# Side-chain changes in a minibinder against a carbon-nitrogen family hydrolase

The surface covered by the binder consisted mostly of loops, with short stretches of helix, on a carbon-nitrogen family hydrolase from the PVC group. One part offered hydrophobic and small polar side chains, while another was rich in charged ones. All structures and binding outcomes described here were computed, not measured.

Target sequence: MKVYALQLDIVWQDREANYQKVRELIRATDIMADSLIVLPEMFDLGFSMDTSITAQGESLPSDSFVKELAAETGACVLAGIVSDMQEGQPANEAIAISPAGDELVRYRKMHPFTLSGEETKYATGKEHQIFKWADISIAPFICYDLRFPEIFRPAAQEGAEFIVVIANWPEKRSEHWVRLLQARAIENQAYVLGVNRCGSDPTLAYEGRSVLFDPHGNCIFEMDGTEQIQSAEIDLQTVTNWRDEFPALKDI

Starting binder sequence: VPENSPYSPKGLRKRKARAEESQKQINKNILAALARYLDAVRSGASGEIVAKLLEELKFMLVMQV

Computed backbone of the complex, before any changes:
Amino acid sequence: MKVYALQLDIVWQDREANYQKVRELIRATDIMADSLIVLPEMFDLGFSMDTSITAQGESLPSDSFVKELAAETGACVLAGIVSDMQEGQPANEAIAISPAGDELVRYRKMHPFTLSGEETKYATGKEHQIFKWADISIAPFICYDLRFPEIFRPAAQEGAEFIVVIANWPEKRSEHWVRLLQARAIENQAYVLGVNRCGSDPTLAYEGRSVLFDPHGNCIFEMDGTEQIQSAEIDLQTVTNWRDEFPALKDI
Amino acid sequence: VPENSPYSPKGLRKRKARAEESQKQINKNILAALARYLDAVRSGASGEIVAKLLEELKFMLVMQV
């Protein structure tokens, strides 16, 4: 399966500007049919605590754009969005939509960033999710979730072969970003892709450094701090061969 | 280490320069938020307005950690 990681310089709180940027980057790239496109956490807004701006209304503009992009490219699109308001609160979510318009997953961030007060603005997720695309079992996670290895382990035990972490991860801790992603790949014997934003928002700078690790923890690619798309092949046989050779997950 | 790697001597200089420029703009944004808060206090703005401006300023400061 071919994956495309989109490191976006997110325009703060401006959905239409971000949709135009995503379309421009995608048009400049030859997207293969039946591939996977990955967009960062809150890709159309940035990491905003203002739910009066971030919550989707009845038109569901974020969900609609992801569905349109999947249909136009012939790829599955995995993207970080803010949900519709439910019981007075939206959620920080990762959704995957097929080219046929089917919602394959809707994962809610299990570990809101409490230092920012995210847990007071956005509903907390309760469980990991796994979806299947191109015969690969994929588990999405979001940003601060990466610091909690105990939520990744059950997904790997349930057969996740490809773990995807989408984020707005600050530059100040960019070394933790890369090292924690590598650790998740090594310990779970899975591909691990991190897709971060780049640029800055009103409060923080972001160094990008979106990165893909194989099941052995080898770096396939690491991006610099610029807006770009990188691609790689996810080979299921690499995962199954390593897990058969070194069946560490059976000892959990 | 490849010359275009973020870990090369050239890559480390680029990362440092970008970080310094971004932080200058963030510092300006924080000072502007502080000025808005102080102006609201001086002008006798409502307690609700003053509280919102203070919450925003505190968020910006906490996120620098």

The 65-residue binder met the target through its N-terminal loop, two helices and C-terminus. The loop and early first helix faced the charged region around target Glu207, Arg209 and Glu222. Both helices touched the target loop spanning Pro202 to Ala205, and the second also reached target Met49, Phe113 and Leu115. Each step mutated the working design, the best sequence up to that point.

## 1. Position 59

Mutating binder Phe59 to Tyr, in the second helix, was predicted to boost binding. Both rings lay against target Met49, Ser116 and Thr203, and binder Met63 lost its contact with target Phe47, so the contacts did not explain the gain. Tyr59 entered the working design.

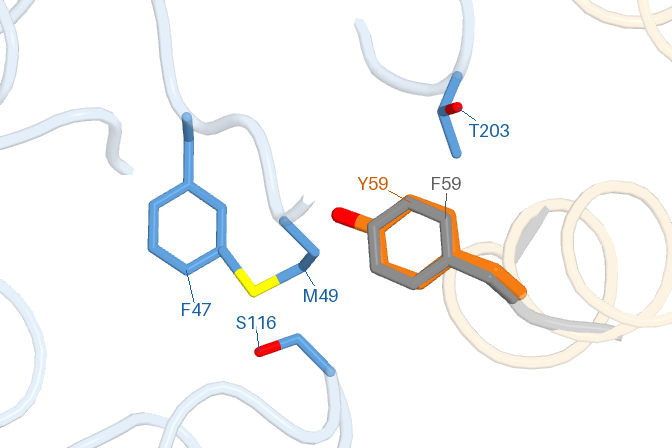
Phe59 to Tyr beside target Met49, Ser116 and Thr203, with the old side chain gray, the new one orange and target residues blue. Only one of the repeated predictions is pictured each time, with dashes for its possible hydrogen bonds; the text goes by what most predictions agree on, which may be fewer bonds.

## 2. Positions 23, 59 and 65

With binder Gln23 to Glu, Tyr59 to Met and Val65 to Gln, computed binding went down. Met59 kept target Ser116 but lost Met49 and Thr203. Position 23 gave up a marginal contact with target Lys172, while the backbone of residue 65 still bonded to target Arg173. Losing the ring may have mattered, but was not tested alone. None of the three was kept.

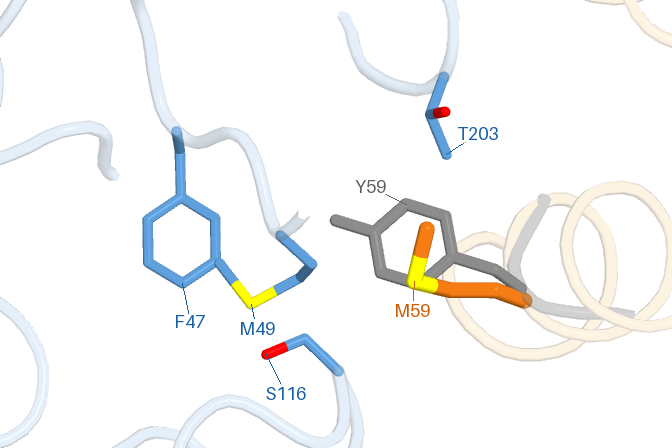
Tyr59 to Met, with target Met49, Ser116 and Thr203.

## 3. Position 7

Binder Tyr7 to Thr, in the N-terminal loop, left predicted binding about the same. Tyrosine had hydrogen-bonded to target Arg209 and Glu222, whereas the shorter threonine only grazed Arg209. Binder Arg15 gained packing against that arginine, perhaps compensating. Tyr7 stayed.

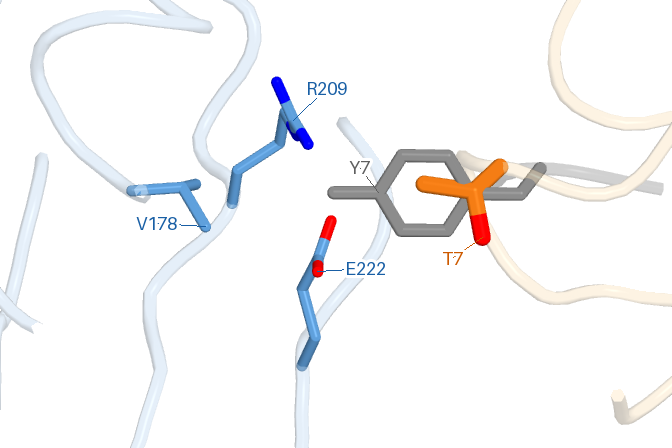
Tyr7 to Thr, with target Val178, Arg209 and Glu222.

## 4. Positions 26, 62 and 64

Together, binder Ile26 to Leu, Val62 to Met and Gln64 to Leu were predicted to be very damaging. Ile26 had rested on target Thr203, Leu204 and Ala205, and Val62 on target Leu115. Gln64 had hydrogen-bonded to the target Thr203 backbone, which a leucine side chain cannot do. The variant could not be placed reliably, leaving the cause uncertain, and was discarded.

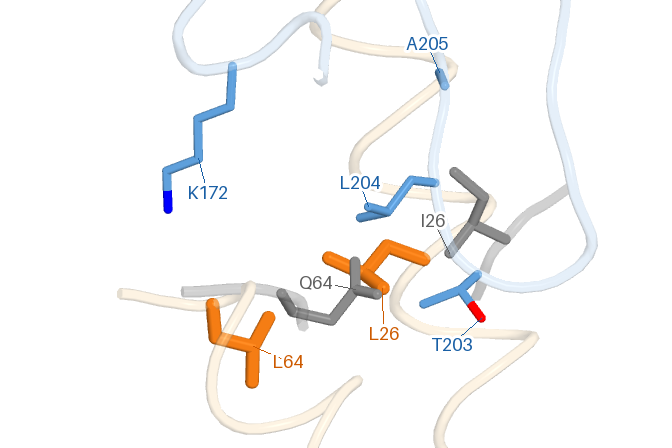
Ile26 to Leu and Gln64 to Leu, near target Lys172, Thr203, Leu204 and Ala205.

## 5. Position 22

With binder Ser22 to Leu, in the first helix, computed binding went up. Serine had scarcely reached target Ala205, whereas leucine packed against both Ala205 and Gly199, probably covering this loop better with its larger nonpolar side chain. Binder Arg15 and Ala19 also gained contacts with target Arg209 and Glu171, respectively. Leu22 was carried forward.

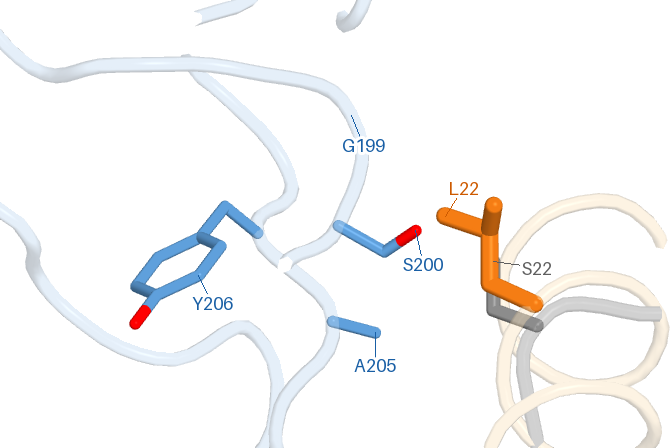
Ser22 to Leu, beside target Gly199 and Ala205.

## 6. Position 59

Binder Tyr59 to Leu was predicted to diminish binding. Leucine still met target Met49 and Ser116 but missed Thr203, suggesting that a broad aromatic ring suited this patch better than a branched aliphatic group. The working design retained tyrosine.

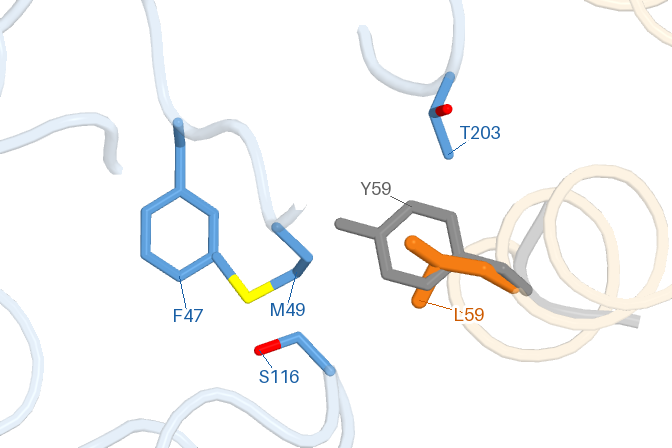
Tyr59 to Leu, with target Met49, Ser116 and Thr203.

## 7. Positions 6, 16 and 18

A binder carrying Pro6 to Leu, Lys16 to Ala and Arg18 to Lys was predicted to bind more tightly. Pro6 had lacked a stable partner, but Leu6 lay against target Glu222 and Asp224. In the first helix, position 16 made no lasting contact in either form, and Lys18 lost the arginine's hydrogen bond to the target Gly225 backbone. The new packing was a plausible cause, though this step alone could not establish it. All three mutations were kept.

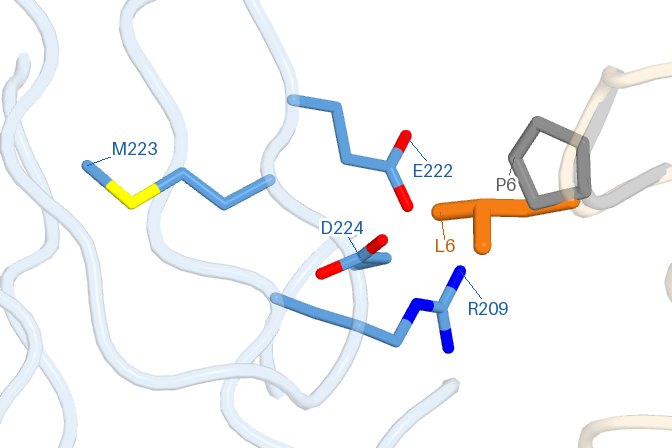
Pro6 to Leu, beside target Glu222 and Asp224.

## 8. Positions 7, 36 and 59

After binder Tyr7 to Leu, Arg36 to Lys and Tyr59 to Phe, predicted binding was sharply reduced. Leu7 lost the hydrogen bonds to target Arg209 and Glu222, and binder Arg15 no longer packed against Arg209. Position 36 remained without a partner. Phe59 touched target Met49, Ser116 and Thr203 but reversed the favorable first mutation. The loss could not be apportioned, and the set was dropped.

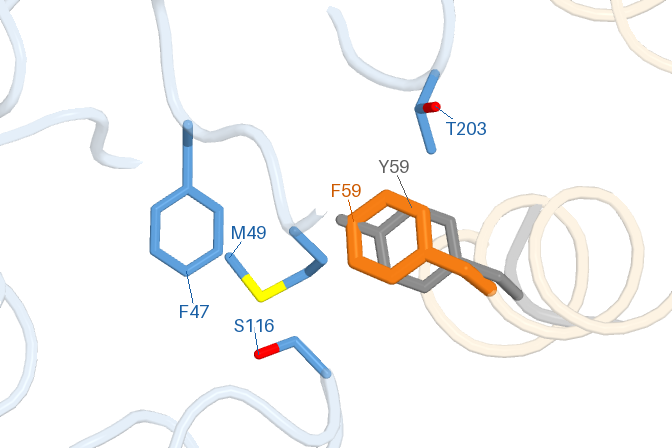
Tyr59 to Phe, with target Met49, Ser116 and Thr203.

## 9. Position 6

Binder Leu6 to Glu was predicted to diminish binding greatly. Packing against target Glu222 and Asp224 gave way to a carboxylate close to that of Glu222, making charge repulsion a likely cause. Binder Arg15 also lost its packing with target Arg209. Leu6 remained.

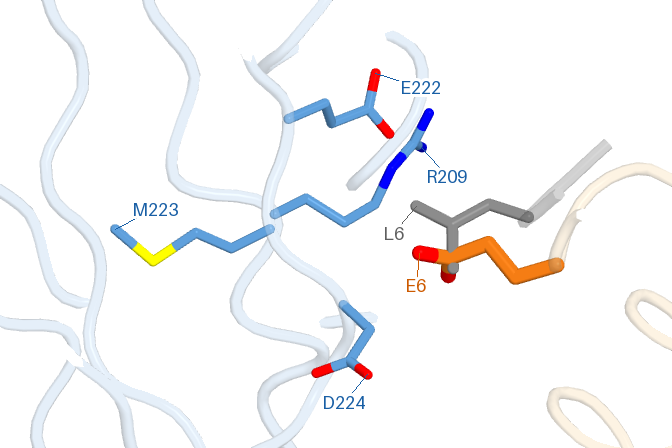
Leu6 to Glu, beside target Glu222 and Asp224.

## 10. Positions 62, 63 and 65

With Val62 to Leu, Met63 to Arg and Val65 to Ala, the binder was predicted to bind more weakly. Leu62 only brushed target Leu115, and Ala65 lost the backbone hydrogen bond to target Arg173. Arg63 exchanged target Phe113 for Phe47, bringing a charge into largely nonpolar surroundings. Any of these might have outweighed new packing between binder Met60 and target Thr203. The working design was unchanged.

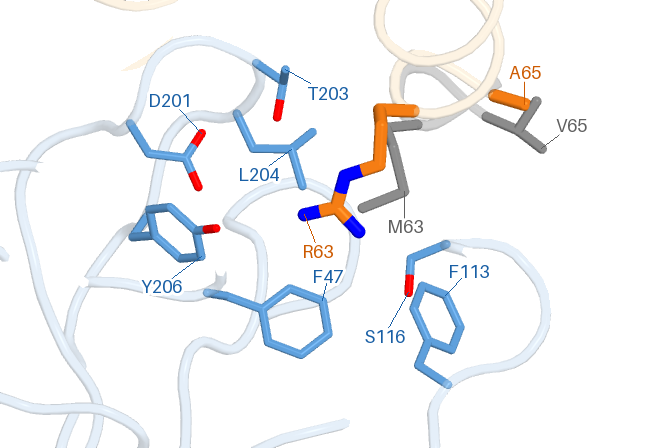
Met63 to Arg and Val65 to Ala, with target Phe47, Phe113, Ser116, Thr203 and Leu204.

## 11. Positions 7, 29 and 65

Binder Tyr7 to Arg, Asn29 to Tyr and Val65 to Ala sent computed binding steeply down. All three original residues had made hydrogen bonds: Tyr7 to target Arg209 and Glu222, Asn29 to the target Pro202 backbone, and Val65, through its backbone, to target Arg173. No dependable model of the complex emerged to show which survived, and the variant was set aside.

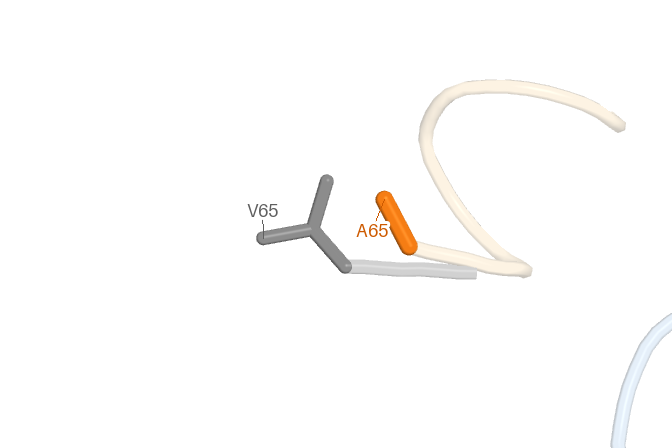
Val65 to Ala in the variant laid onto the earlier design's pose, with no target residue near enough to draw.

## 12. Positions 7, 60 and 62

Combining binder Tyr7 to Lys, Met60 to Trp and Val62 to Leu was predicted to be highly damaging. Lysine might have been repelled by target Arg209, and tryptophan might have crowded target Pro202 and Thr203, which Met60 had only skimmed. Both ideas remained conjecture because the variant's placement was uncertain. It was not retained.

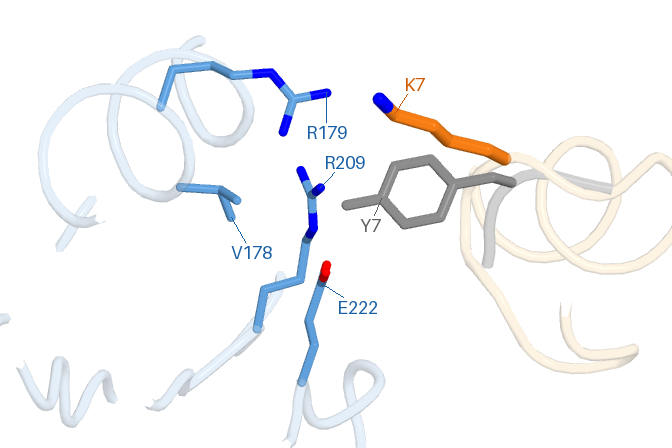
Tyr7 to Lys, overlaid on the earlier design's pose near target Arg179, Arg209 and Glu222.

## 13. Position 7

Following binder Tyr7 to Phe, predicted binding was reduced. Without its hydroxyl, the ring lost the hydrogen bonds to target Arg209 and Glu222, and binder Arg15 lost packing against Arg209. Threonine had been tolerated without those bonds in an earlier design, so they may have mattered chiefly for seating a large side chain among charged neighbors. Tyr7 was kept.

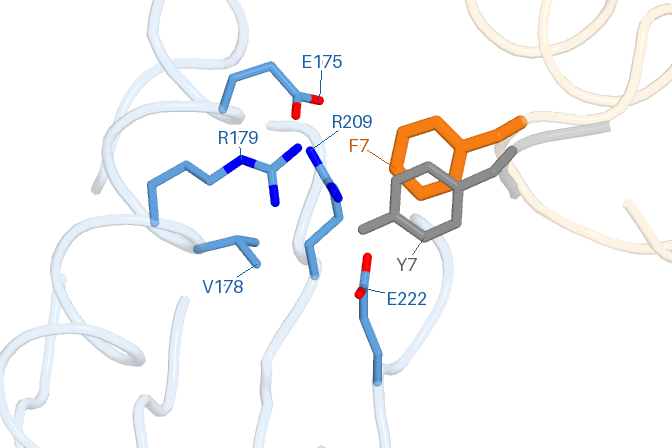
Tyr7 to Phe, with target Glu175, Arg209 and Glu222.

## 14. Positions 22, 63 and 64

A binder with Leu22 to Met, Met63 to Tyr and Gln64 to Ile was predicted to bind far more weakly. Leu22 had covered target Ala205, and Met63 had fitted among target Phe113, Ser116, Thr203 and Leu204. A rigid ring may have fitted poorly there, and isoleucine lacked the hydrogen-bonding amide of Gln64. No trustworthy bound structure was available to separate these effects, and the mutations were dropped.

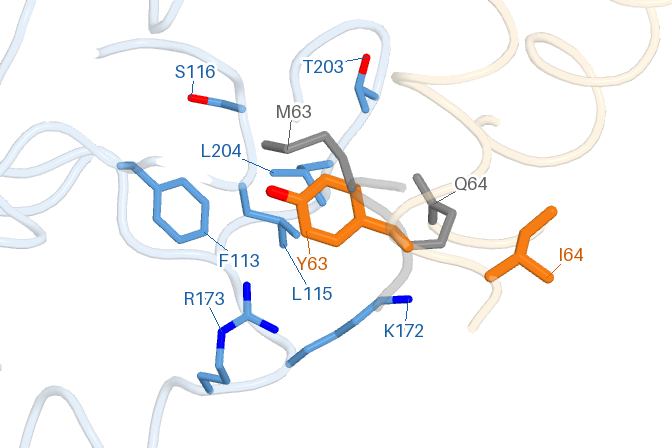
Met63 to Tyr and Gln64 to Ile, overlaid on the earlier design's pose near target Phe113, Lys172, Thr203 and Leu204.

## 15. Position 6

On mutating binder Leu6 to Pro, the starting residue, computed binding went down. The contacts with target Glu222 and Asp224 disappeared. Because Ala16 and Lys18 remained, this reversal isolated a contribution from leucine in step 7. Leu6 was retained.

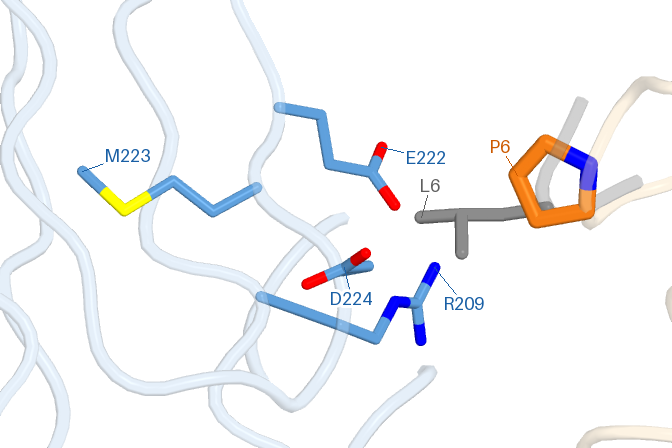
Leu6 to Pro, beside target Glu222 and Asp224.

## The resulting design and the target's preferences

The best design overall came from step 7 and was predicted to bind far more tightly than the start, with a confidently modelled interface. It carried Pro6 to Leu, Lys16 to Ala, Arg18 to Lys, Ser22 to Leu and Phe59 to Tyr.

Final binder sequence: VPENSLYSPKGLRKRAAKAEELQKQINKNILAALARYLDAVRSGASGEIVAKLLEELKYMLVMQV

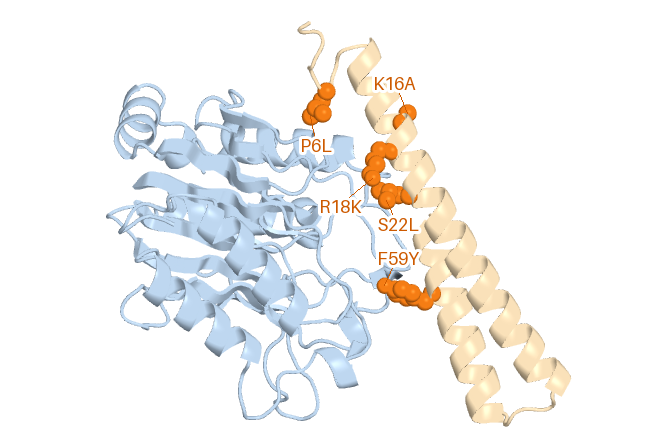
The final complex, with the target pale blue, the binder pale orange and side chains that differ from the start as orange spheres.

The predictions favored leucine at binder position 6 against target Glu222 and Asp224, leucine at 22 against target Ala205, and an aromatic ring, preferably tyrosine, at 59 against target Met49 and Ser116. Binder position 7 suited a hydrogen-bonding tyrosine, although threonine was tolerated. Binder Arg15, never varied, formed salt bridges with target Glu175 and Glu207.

The modelled interface also rested on packing by binder Ile26, Val62 and Met63 and on hydrogen bonds from Asn29, Gln64 and the Val65 backbone. These changed only in combinations, so their individual requirements remained unresolved. The predictions argued most strongly against an acidic residue at 6, and also disfavored proline there, phenylalanine at 7 and leucine at 59.